A binder at this site has to satisfy two kinds of chemistry at once. The target, an Fe/B12 periplasmic-binding domain-containing protein from Streptomycetaceae (possibly just one domain of it), presents two neighbouring tryptophans amid aspartates, arginines and glycine-rich loops. Aromatic rings favor close, greasy company, while charged groups are costly to bury without a partner. The binder is a nanobody of 119 residues.

Target sequence: MGYDVYITRRENWWDQEGGYISTAEWEAAVEADPDLVMVPIPEGWQGSTEPVAETVPGKAAESRSEPLWWRAGRIAAKNPSDAMVTTMCQVAKVLDARVQGDDGEYYEDGVLIDDGTGSLK

Starting nanobody: QVQLQESGGGLVQSGGSLRLSCAASRNIFIFKVMGWYRQAPGNQRELVASIFSGGRTNYVDSVKGRFTISRDIAENTVYLQMNSLNPEDTAVYYCKGVYDSDDGLDDYWGKGTQVTVSS

Computed backbone of the complex, before any changes:
Amino acid sequence: MGYDVYITRRENWWDQEGGYISTAEWEAAVEADPDLVMVPIPEGWQGSTEPVAETVPGKAAESRSEPLWWRAGRIAAKNPSDAMVTTMCQVAKVLDARVQGDDGEYYEDGVLIDDGTGSLK
Amino acid sequence: QVQLQESGGGLVQSGGSLRLSCAASRNIFIFKVMGWYRQAPGNQRELVASIFSGGRTNYVDSVKGRFTISRDIAENTVYLQMNSLNPEDTAVYYCKGVYDSDDGLDDYWGKGTQVTVSS
Repeated sequence: MGYDVYITRRENWWDQEGGYISTAEWEAAVEADPDLVMVPIPEGWQGSTEPVAETVPGKAAESRSEPLWWRAGRIAAKNPSDAMVTTMCQVAKVLDARVQGDDGEYYEDGVLIDDGTGSLK
Repeated sequence: QVQLQESGGGLVQSGGSLRLSCAASRNIFIFKVMGWYRQAPGNQRELVASIFSGGRTNYVDSVKGRFTISRDIAENTVYLQMNSLNPEDTAVYYCKGVYDSDDGLDDYWGKGTQVTVSS
């Protein structure tokens, strides 16, 4: 069991309705971010072709590359480092989106928001 | 597939209590989040409380301190304990489970249970 963090335009990451982040928007946001790069899809790959980005090795986080997965109009990171959460918040601004953890909490500028305004409506 | 069935609704006087149950046909650990929603006549269905796979809970402001969401994993059941009820809590209450499949998120809804709070 882990802890995931999401970039989403929807009110909550588990919502099916609401703002959708297209693959084109995601790819453009990654290209604009100096700490991220799109992972190439291998030739002959028969699995999912949904876009994946990763941190540029030895740069923002000074850690191993961490992946970001686009799925169904949102971006997810599995067990992200604090540095990755900060990067996700920066990308979310470009996407006009918010960063939300598995348990429904919100992050802004890499910092957890826990003042009741990030609680369920 | 998974089926959710709510029970425990009914008529109660203002200030009273009810406990709703949401029985799942399969292990509830398959859901990343489960929650209770409610819909009063003429309104949109609104989230009330959530319980996440790790056991954390969240509530909307209007029910904080009065409602408690919980689960019994062995019985595949999620509960909503509702205390200090007032007439504005009158609604059909629905249980929802969110499954994270390869294609994205799948929502599973119960059929709802009526809660009516008389003044």

Residues are numbered sequentially along each chain, not by an antibody scheme. All structures and outcomes here come from computation, and none from experiment.

In the starting model, the binder's CDR1 and CDR3 gather around the target's W13 and W14, its CDR2 lies against the target's D102 and D103, and its framework reaches the target's tail at S119 and L120. Every replacement is made in the binder, on the best design so far, called the incumbent, and is judged against it.

Design 1 makes two replacements in CDR3, L105->K and D106->E. The leucine rests against the target's W13, W14 and R74 and hydrogen-bonds through its backbone to Q16, while the aspartate only grazes Q16. Logged L105->K with D106->E. Predicted affinity for the target: worsened. The model finds no reliable pose, so there are no new contacts to read. A lysine would bring positive charge close to the target's R74, which is a plausible cost, but the two changes cannot be separated here.

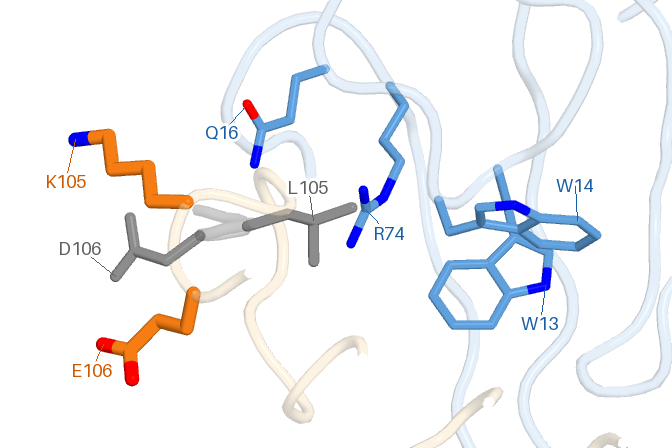
L105->K and D106->E beside the target's W13, W14, Q16 and R74, with old side chains gray, new ones orange and target residues blue. In every panel, a dashed line is a polar contact in that particular model; some don't hold up in repeat predictions, and the text doesn't count them.

Design 2 is Y59->F, which removes the hydroxyl from a CDR2 tyrosine in marginal contact with the target's S119 and L120. The computed binding verdict is steady. F59 makes backbone-to-backbone hydrogen bonds with the target's G118 and L120, and elsewhere the salt bridge from the binder's D100 to the target's R71 drops out. Backbone bonds need no particular side chain, so the hydroxyl seems dispensable. The incumbent keeps its tyrosine.

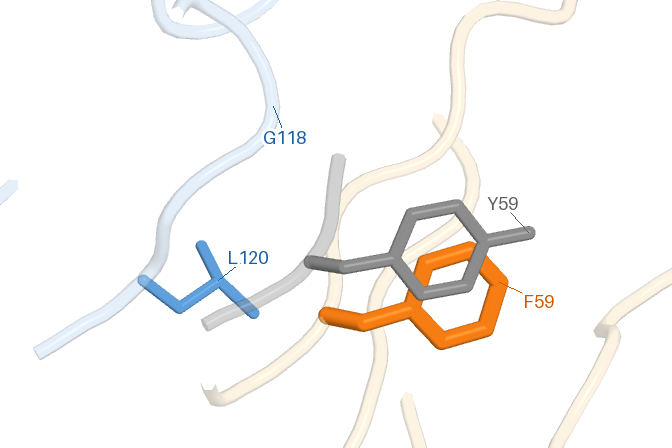
Y59->F with the target's G118 and L120.

Design 3 is S101->L, at a CDR3 serine whose backbone hydrogen-bonds to the target's R71. Our model suggests that the replacement hinders recognition of the target. The complex cannot be placed with confidence. Leucine could in principle make the same backbone bond, so the contact alone does not explain the loss; perhaps a bulky, nonpolar group disturbs this polar stretch of the loop.

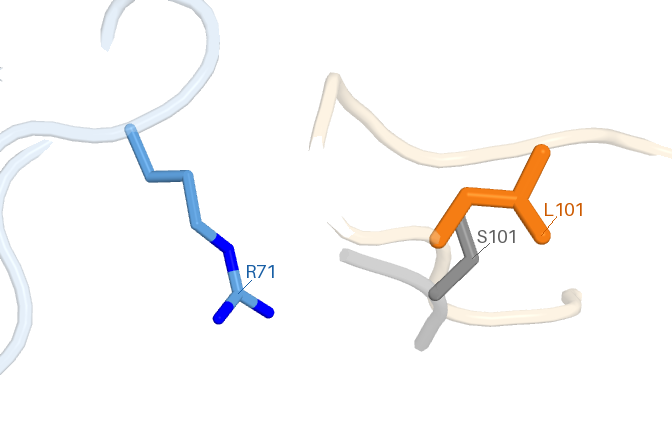
S101->L with the target's R71.

Design 4 is F52->L. This CDR2 phenylalanine lies against the target's W14, D102 and D103. The mutant is classified, by prediction, as affinity-reducing, and no dependable pose emerges. Leucine is still hydrophobic, but it is smaller and has no flat face. The likely lesson is that spanning the tryptophan and the acidic loop takes the breadth of a ring.

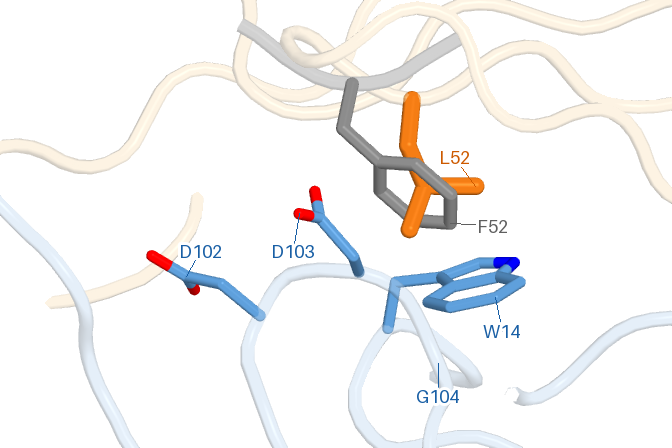
F52->L among the target's W14, D102, D103 and G104.

Design 5 is L105->Y, changing on its own the leucine that sits against the target's W13, W14 and R74. If we introduce this tyrosine, we expect looser binding. The model settles on no trustworthy arrangement. One possibility is that the hydroxyl ends up enclosed without a hydrogen-bonding partner, though without a pose this cannot be checked.

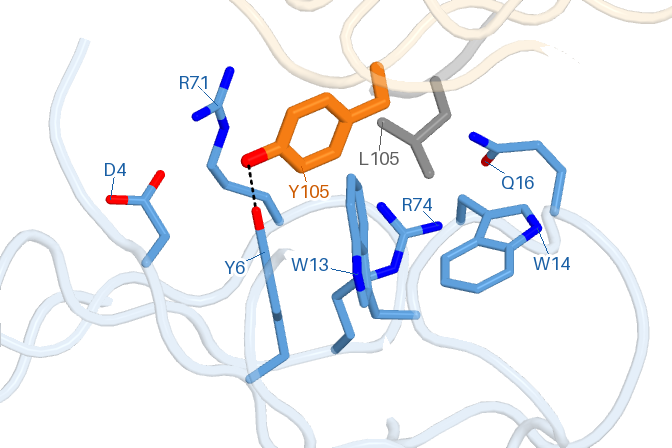
L105->Y amid the target's Y6, W13, W14, Q16 and R74.

Design 6 is V33->I, adding one carbon to a CDR1 valine that touches the target's W14. Logged V33->I. Modelled affinity: worsened. Here too the pose is uncertain. Isoleucine branches right next to the backbone and has few ways to point its extra carbon, so its shape may fit poorly against the tryptophan. The starting design is still the incumbent.

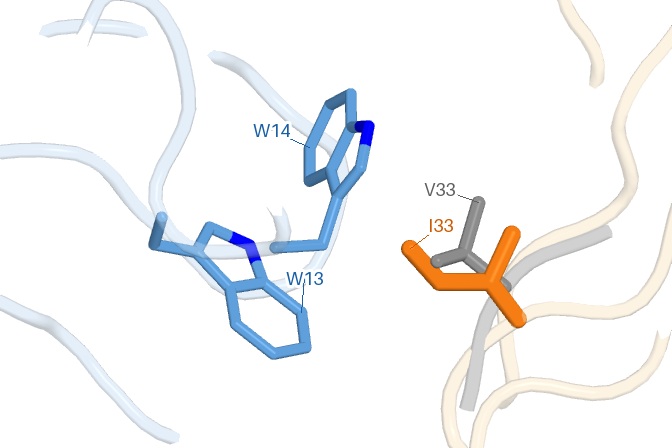
V33->I next to the target's W13 and W14.

Design 7 is S53->R, at a CDR2 serine with no consistent contact to the target. The predicted binding verdict is improved. R53 reaches the target's M1 and lies against it. Elsewhere, the binder's R56 loses its salt bridge to the target's D103, and the binder's D100 comes near the like-charged D4 of the target. Those shifts look unfavorable, so the contacts explain the gain only in part. Longer reach and extra positive charge near an acidic surface may both help. This design becomes the incumbent.

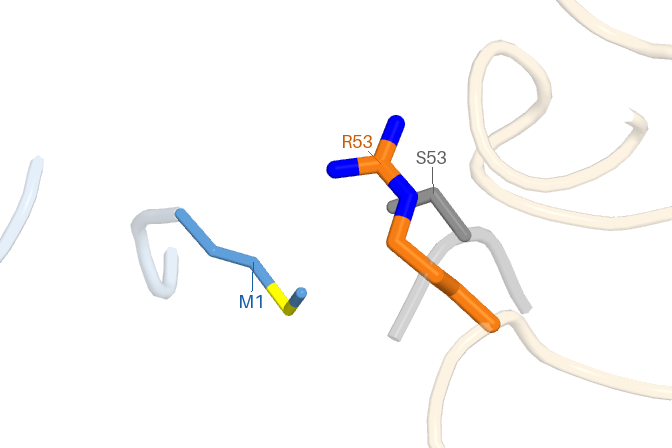
S53->R with the target's M1.

Design 8 combines V33->I with D107->T. The valine touches the target's W14, and the CDR3 aspartate rests on the target's Q16. Our model suggests that the pair hinders recognition, and it offers no reliable pose. Since V33->I was already unfavorable alone, it could account for the result, and little can be concluded about the threonine. Neither replacement is kept.

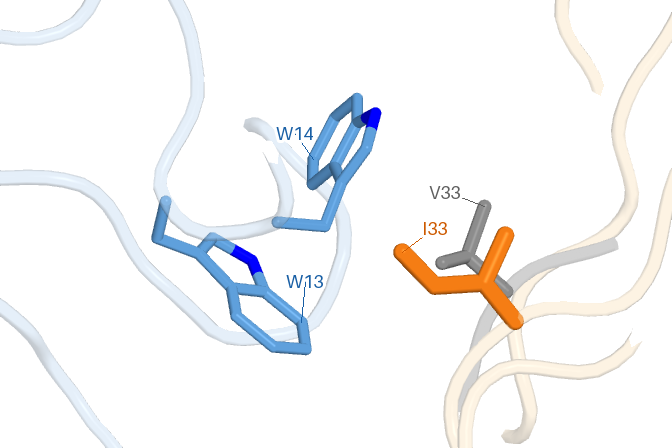
V33->I beside the target's W13 and W14.

Design 9 is K32->Q. This CDR1 lysine forms salt bridges with the target's D4 and D102, hydrogen-bonds to Y6 and lies along W13. The predicted classification is affinity-reducing, and by a large margin. No credible pose remains. Glutamine can still donate hydrogen bonds, but it is shorter and neutral. The likely cost is that two target carboxylates, from distant parts of the sequence, lose the one positive charge they share.

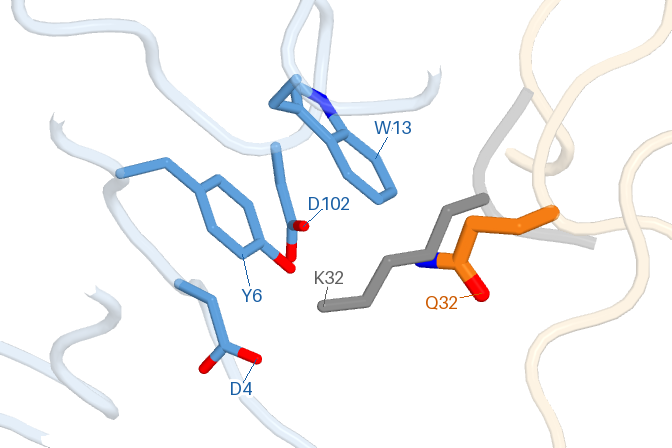
K32->Q with the target's D4, Y6, W13 and D102.

Design 10 is S50->M, at a CDR2 serine that just brushes the target's W14. With methionine introduced, we expect steady binding. M50 touches the target's W14 and L120, and the pose shifts, bringing the binder's L47, N58 and Y59 into contact with L120 as well. More contacts bring no computed gain, perhaps because the rearrangement costs as much as they return. The serine stays.

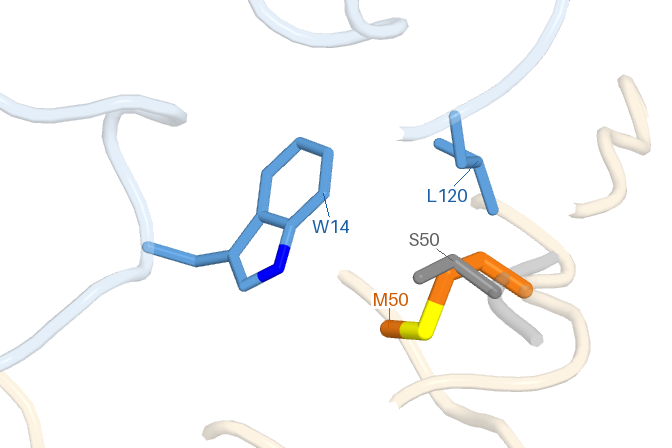
S50->M with the target's W14 and L120.

Design 11 is N58->K. In the incumbent, this CDR2 asparagine makes only glancing contact with the target's T117 and G118. Logged N58->K. Predicted affinity: improved. K58 hydrogen-bonds to the backbone of the target's G104. Lysine's length probably lets it deliver a charged donor to a carbonyl in the acidic loop, where positive charge should be welcome. The replacement joins R53 in the new incumbent.

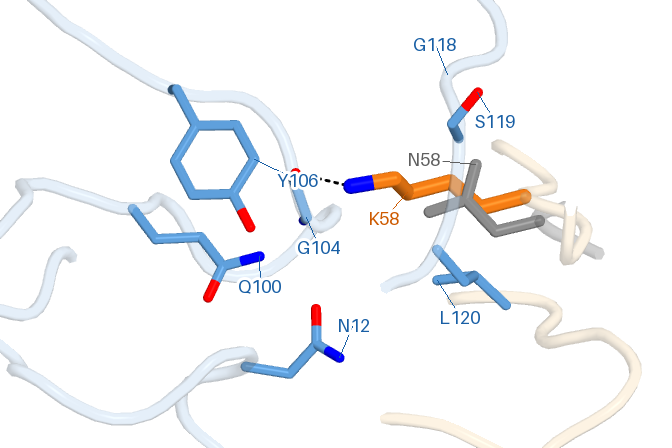
N58->K with the target's G104, Y106, G118, S119 and L120.

Design 12 is L105->F, again at the leucine that touches the target's W13, W14 and R74 and bonds through its backbone to Q16. The modelled binding verdict is steady. F105 keeps all of these contacts and adds the target's Y6, while the binder's V33 gains contact with W13. A ring evidently fits, which points to the hydroxyl, more than to bulk, as the trouble with tyrosine, although that was tried on an earlier incumbent. Leucine remains for now.

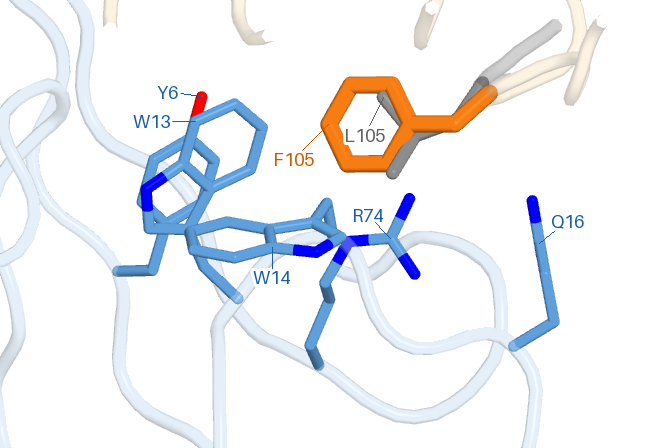
L105->F among the target's Y6, W13, W14, Q16 and R74.

Design 13 is G54->R, giving a side chain to a CDR2 glycine that scarcely meets the target's D103. Our model suggests that it enhances recognition of the target. R54 forms a salt bridge with D103, hydrogen-bonds to the backbone of the target's G2, and lies against M1, Y3 and D103. The binder's V33 also picks up the target's W13. Arginine seems to suit this spot because its long stem can rest on the target's N-terminal residues while its tip pairs with the acid. It is carried into the incumbent.

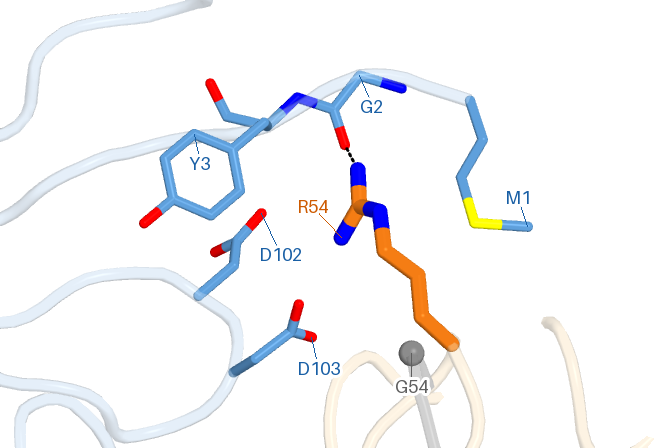
G54->R with the target's M1, G2, Y3, D102 and D103.

Design 14 is R56->Y. This CDR2 arginine lies on the target's D103 and hydrogen-bonds to its backbone. The mutant is predicted to be affinity-neutral. Y56 touches the target's D103 and L120, and the binder's G55 and T57 gain contacts with the target's K121. Meanwhile the binder's R54 loses its bond to G2 and its packing against D103. Gains and losses appear to cancel, and the incumbent is unchanged.

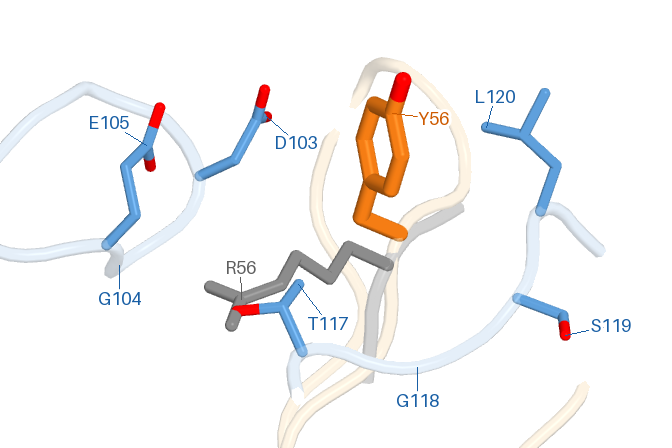
R56->Y with the target's D103, G104 and tail residues T117 to L120.

Design 15 is R54->Y, replacing the arginine that pairs with the target's D103 and contacts M1, G2 and Y3. If we introduce tyrosine here, the model expects looser binding. Y54 retains only the contact with M1. A large side chain is apparently not enough, and the advantage of arginine probably lies in its charge and flexible reach. R54 stays.

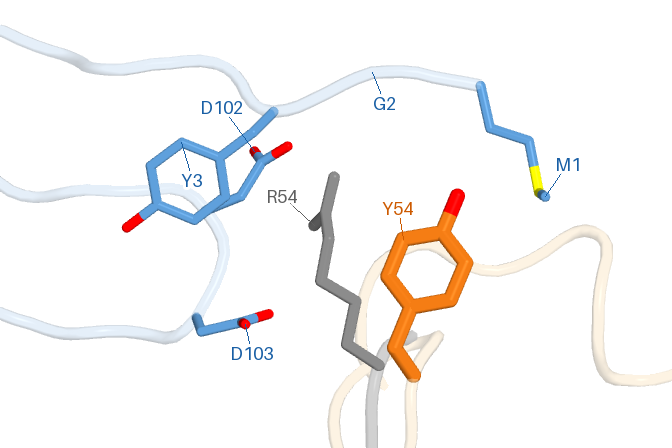
R54->Y with the target's M1, G2, Y3, D102 and D103.

Design 16 pairs V33->F with L105->F. Both old side chains touch the target's W13 and W14, and the leucine also contacts R74 and, through its backbone, Q16. Logged V33->F with L105->F. Computed affinity: improved. F33 lies against both tryptophans, while F105 touches the target's Y6, W13 and R74 and no longer W14 or Q16. The binder's L47 gains the target's W14, its F52 gains W13, and its Y59 makes a backbone bond with G118. Three hydrogen bonds go, from the binder's K32, Y37 and R54 to the target's Y6, W14 and G2, respectively.

A fuller aromatic enclosure of the tryptophans plausibly outweighs those losses. It also suggests that isoleucine's problem at position 33 was shape, since a larger, flat group is accepted. L105->F alone was neutral on an earlier incumbent, but V33->F has no solo test, so the credit belongs to the pair. Both are carried forward.

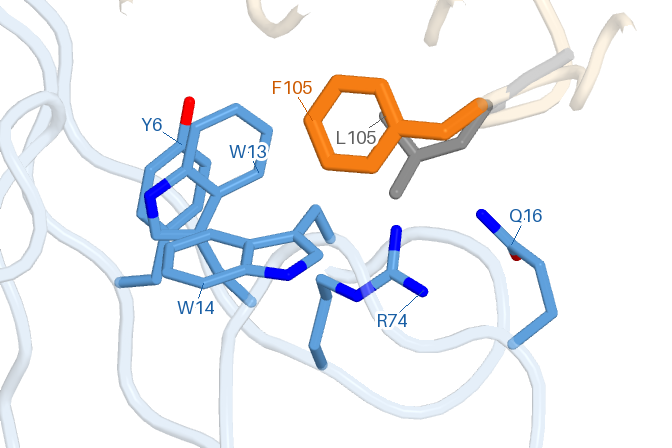
L105->F, one of this design's two replacements, with the target's Y6, W13, W14, Q16 and R74.

Design 17 is D107->S. In the incumbent, this aspartate both rests on the target's Q16 and hydrogen-bonds to it. The predicted binding verdict is improved. S107 still touches Q16, without the hydrogen bond, and the binder's D100 is no longer close to the target's D4. Easing that repulsion, and shedding a negative charge against an acidic target, may be worth more than the lost bond. The incumbent takes the serine.

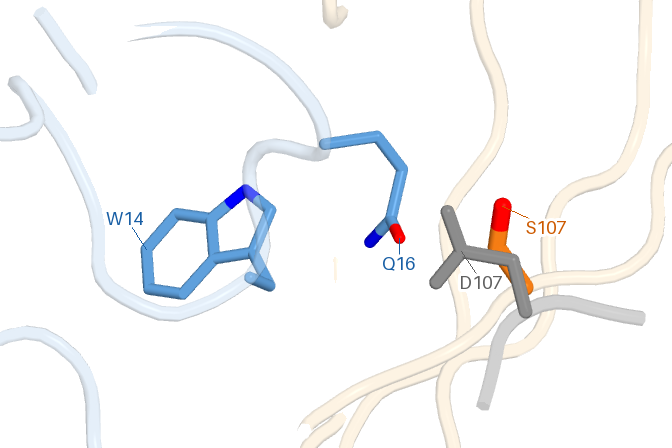
D107->S with the target's W14 and Q16.

Design 18 is D100->L, at the CDR3 aspartate that forms a salt bridge with the target's R71. Our model suggests that this hinders recognition. L100 finds no lasting contact, and the neighbouring S101 loses its backbone bond to R71. Design 2 lost the salt bridge without penalty, so the likely cost here is releasing both holds on the arginine together. The aspartate is retained.

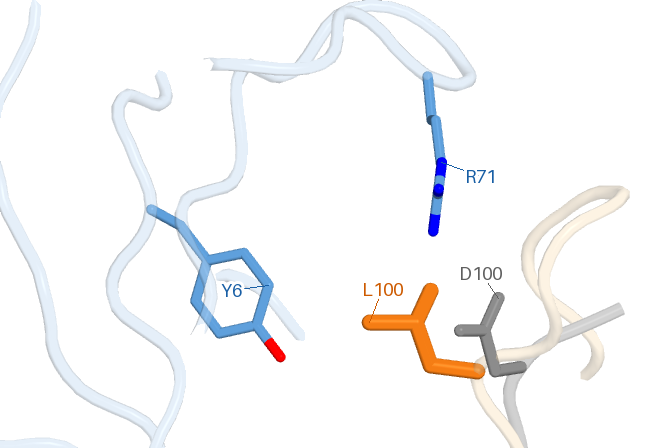
D100->L with the target's Y6 and R71.

Design 19 is R56->L, at an arginine that by now simply lies against the target's D103. The computed classification is affinity-neutral. L56 makes the same contact. With tyrosine also tolerated, this position seems to supply surface more than charge. The incumbent keeps R56.

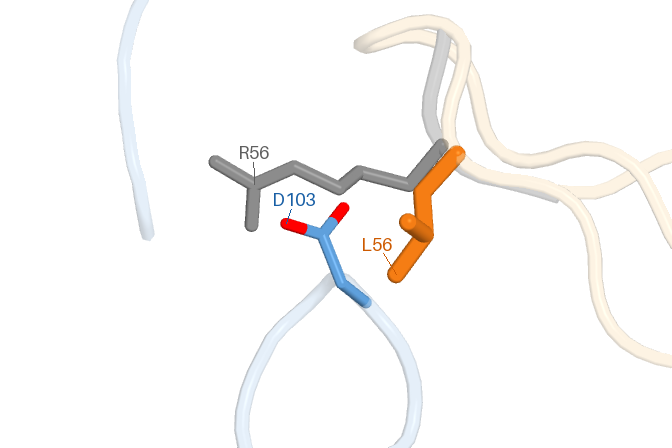
R56->L with the target's D103.

The best design overall is design 17, which carries V33->F, S53->R, G54->R, N58->K, L105->F and D107->S. It is predicted to bind far better than the start, and its interface is modelled with confidence.

Final nanobody: QVQLQESGGGLVQSGGSLRLSCAASRNIFIFKFMGWYRQAPGNQRELVASIFRRGRTKYVDSVKGRFTISRDIAENTVYLQMNSLNPEDTAVYYCKGVYDSDDGFDSYWGKGTQVTVSS

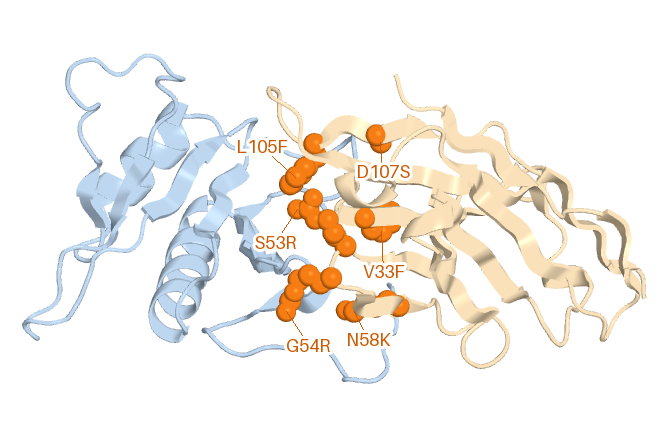
The whole final complex, with the target pale blue, the binder pale orange and the side chains that differ from the start as orange spheres.

The predictions favor a binder that surrounds the target's W13 and W14 with nonpolar side chains, especially flat ones. In the final model these are F33, F52 and F105, supported by L47 and V98. Shape matters as well as greasiness: the model disfavors isoleucine at 33, leucine at 52 and tyrosine at 105, and also lysine at 105 when accompanied by E106.

Around that core, the predictions favor long, positive side chains facing the target's acids. The binder's K32, bridging the target's D4 and D102, shows the largest predicted loss on replacement. R54 pairs with the target's D103, and K58 bonds to the backbone of G104 and, in the final model, pairs with D114. Arginine is also favored at 53, though it holds no steady contact in the final model. Neutral replacements such as glutamine at 32 or tyrosine at 54 are to be avoided.

Negative charge is favored where it has a positive partner. The binder's D100 and S101 together hold the target's R71, and leucine at either is predicted to weaken binding, whereas small, neutral serine is preferred to aspartate at 107. The target's tail is held by the binder's Y59 backbone and nearby framework residues. Positions 50, 56 and 59 accept the replacements tried, but extra contacts there bring no predicted gain.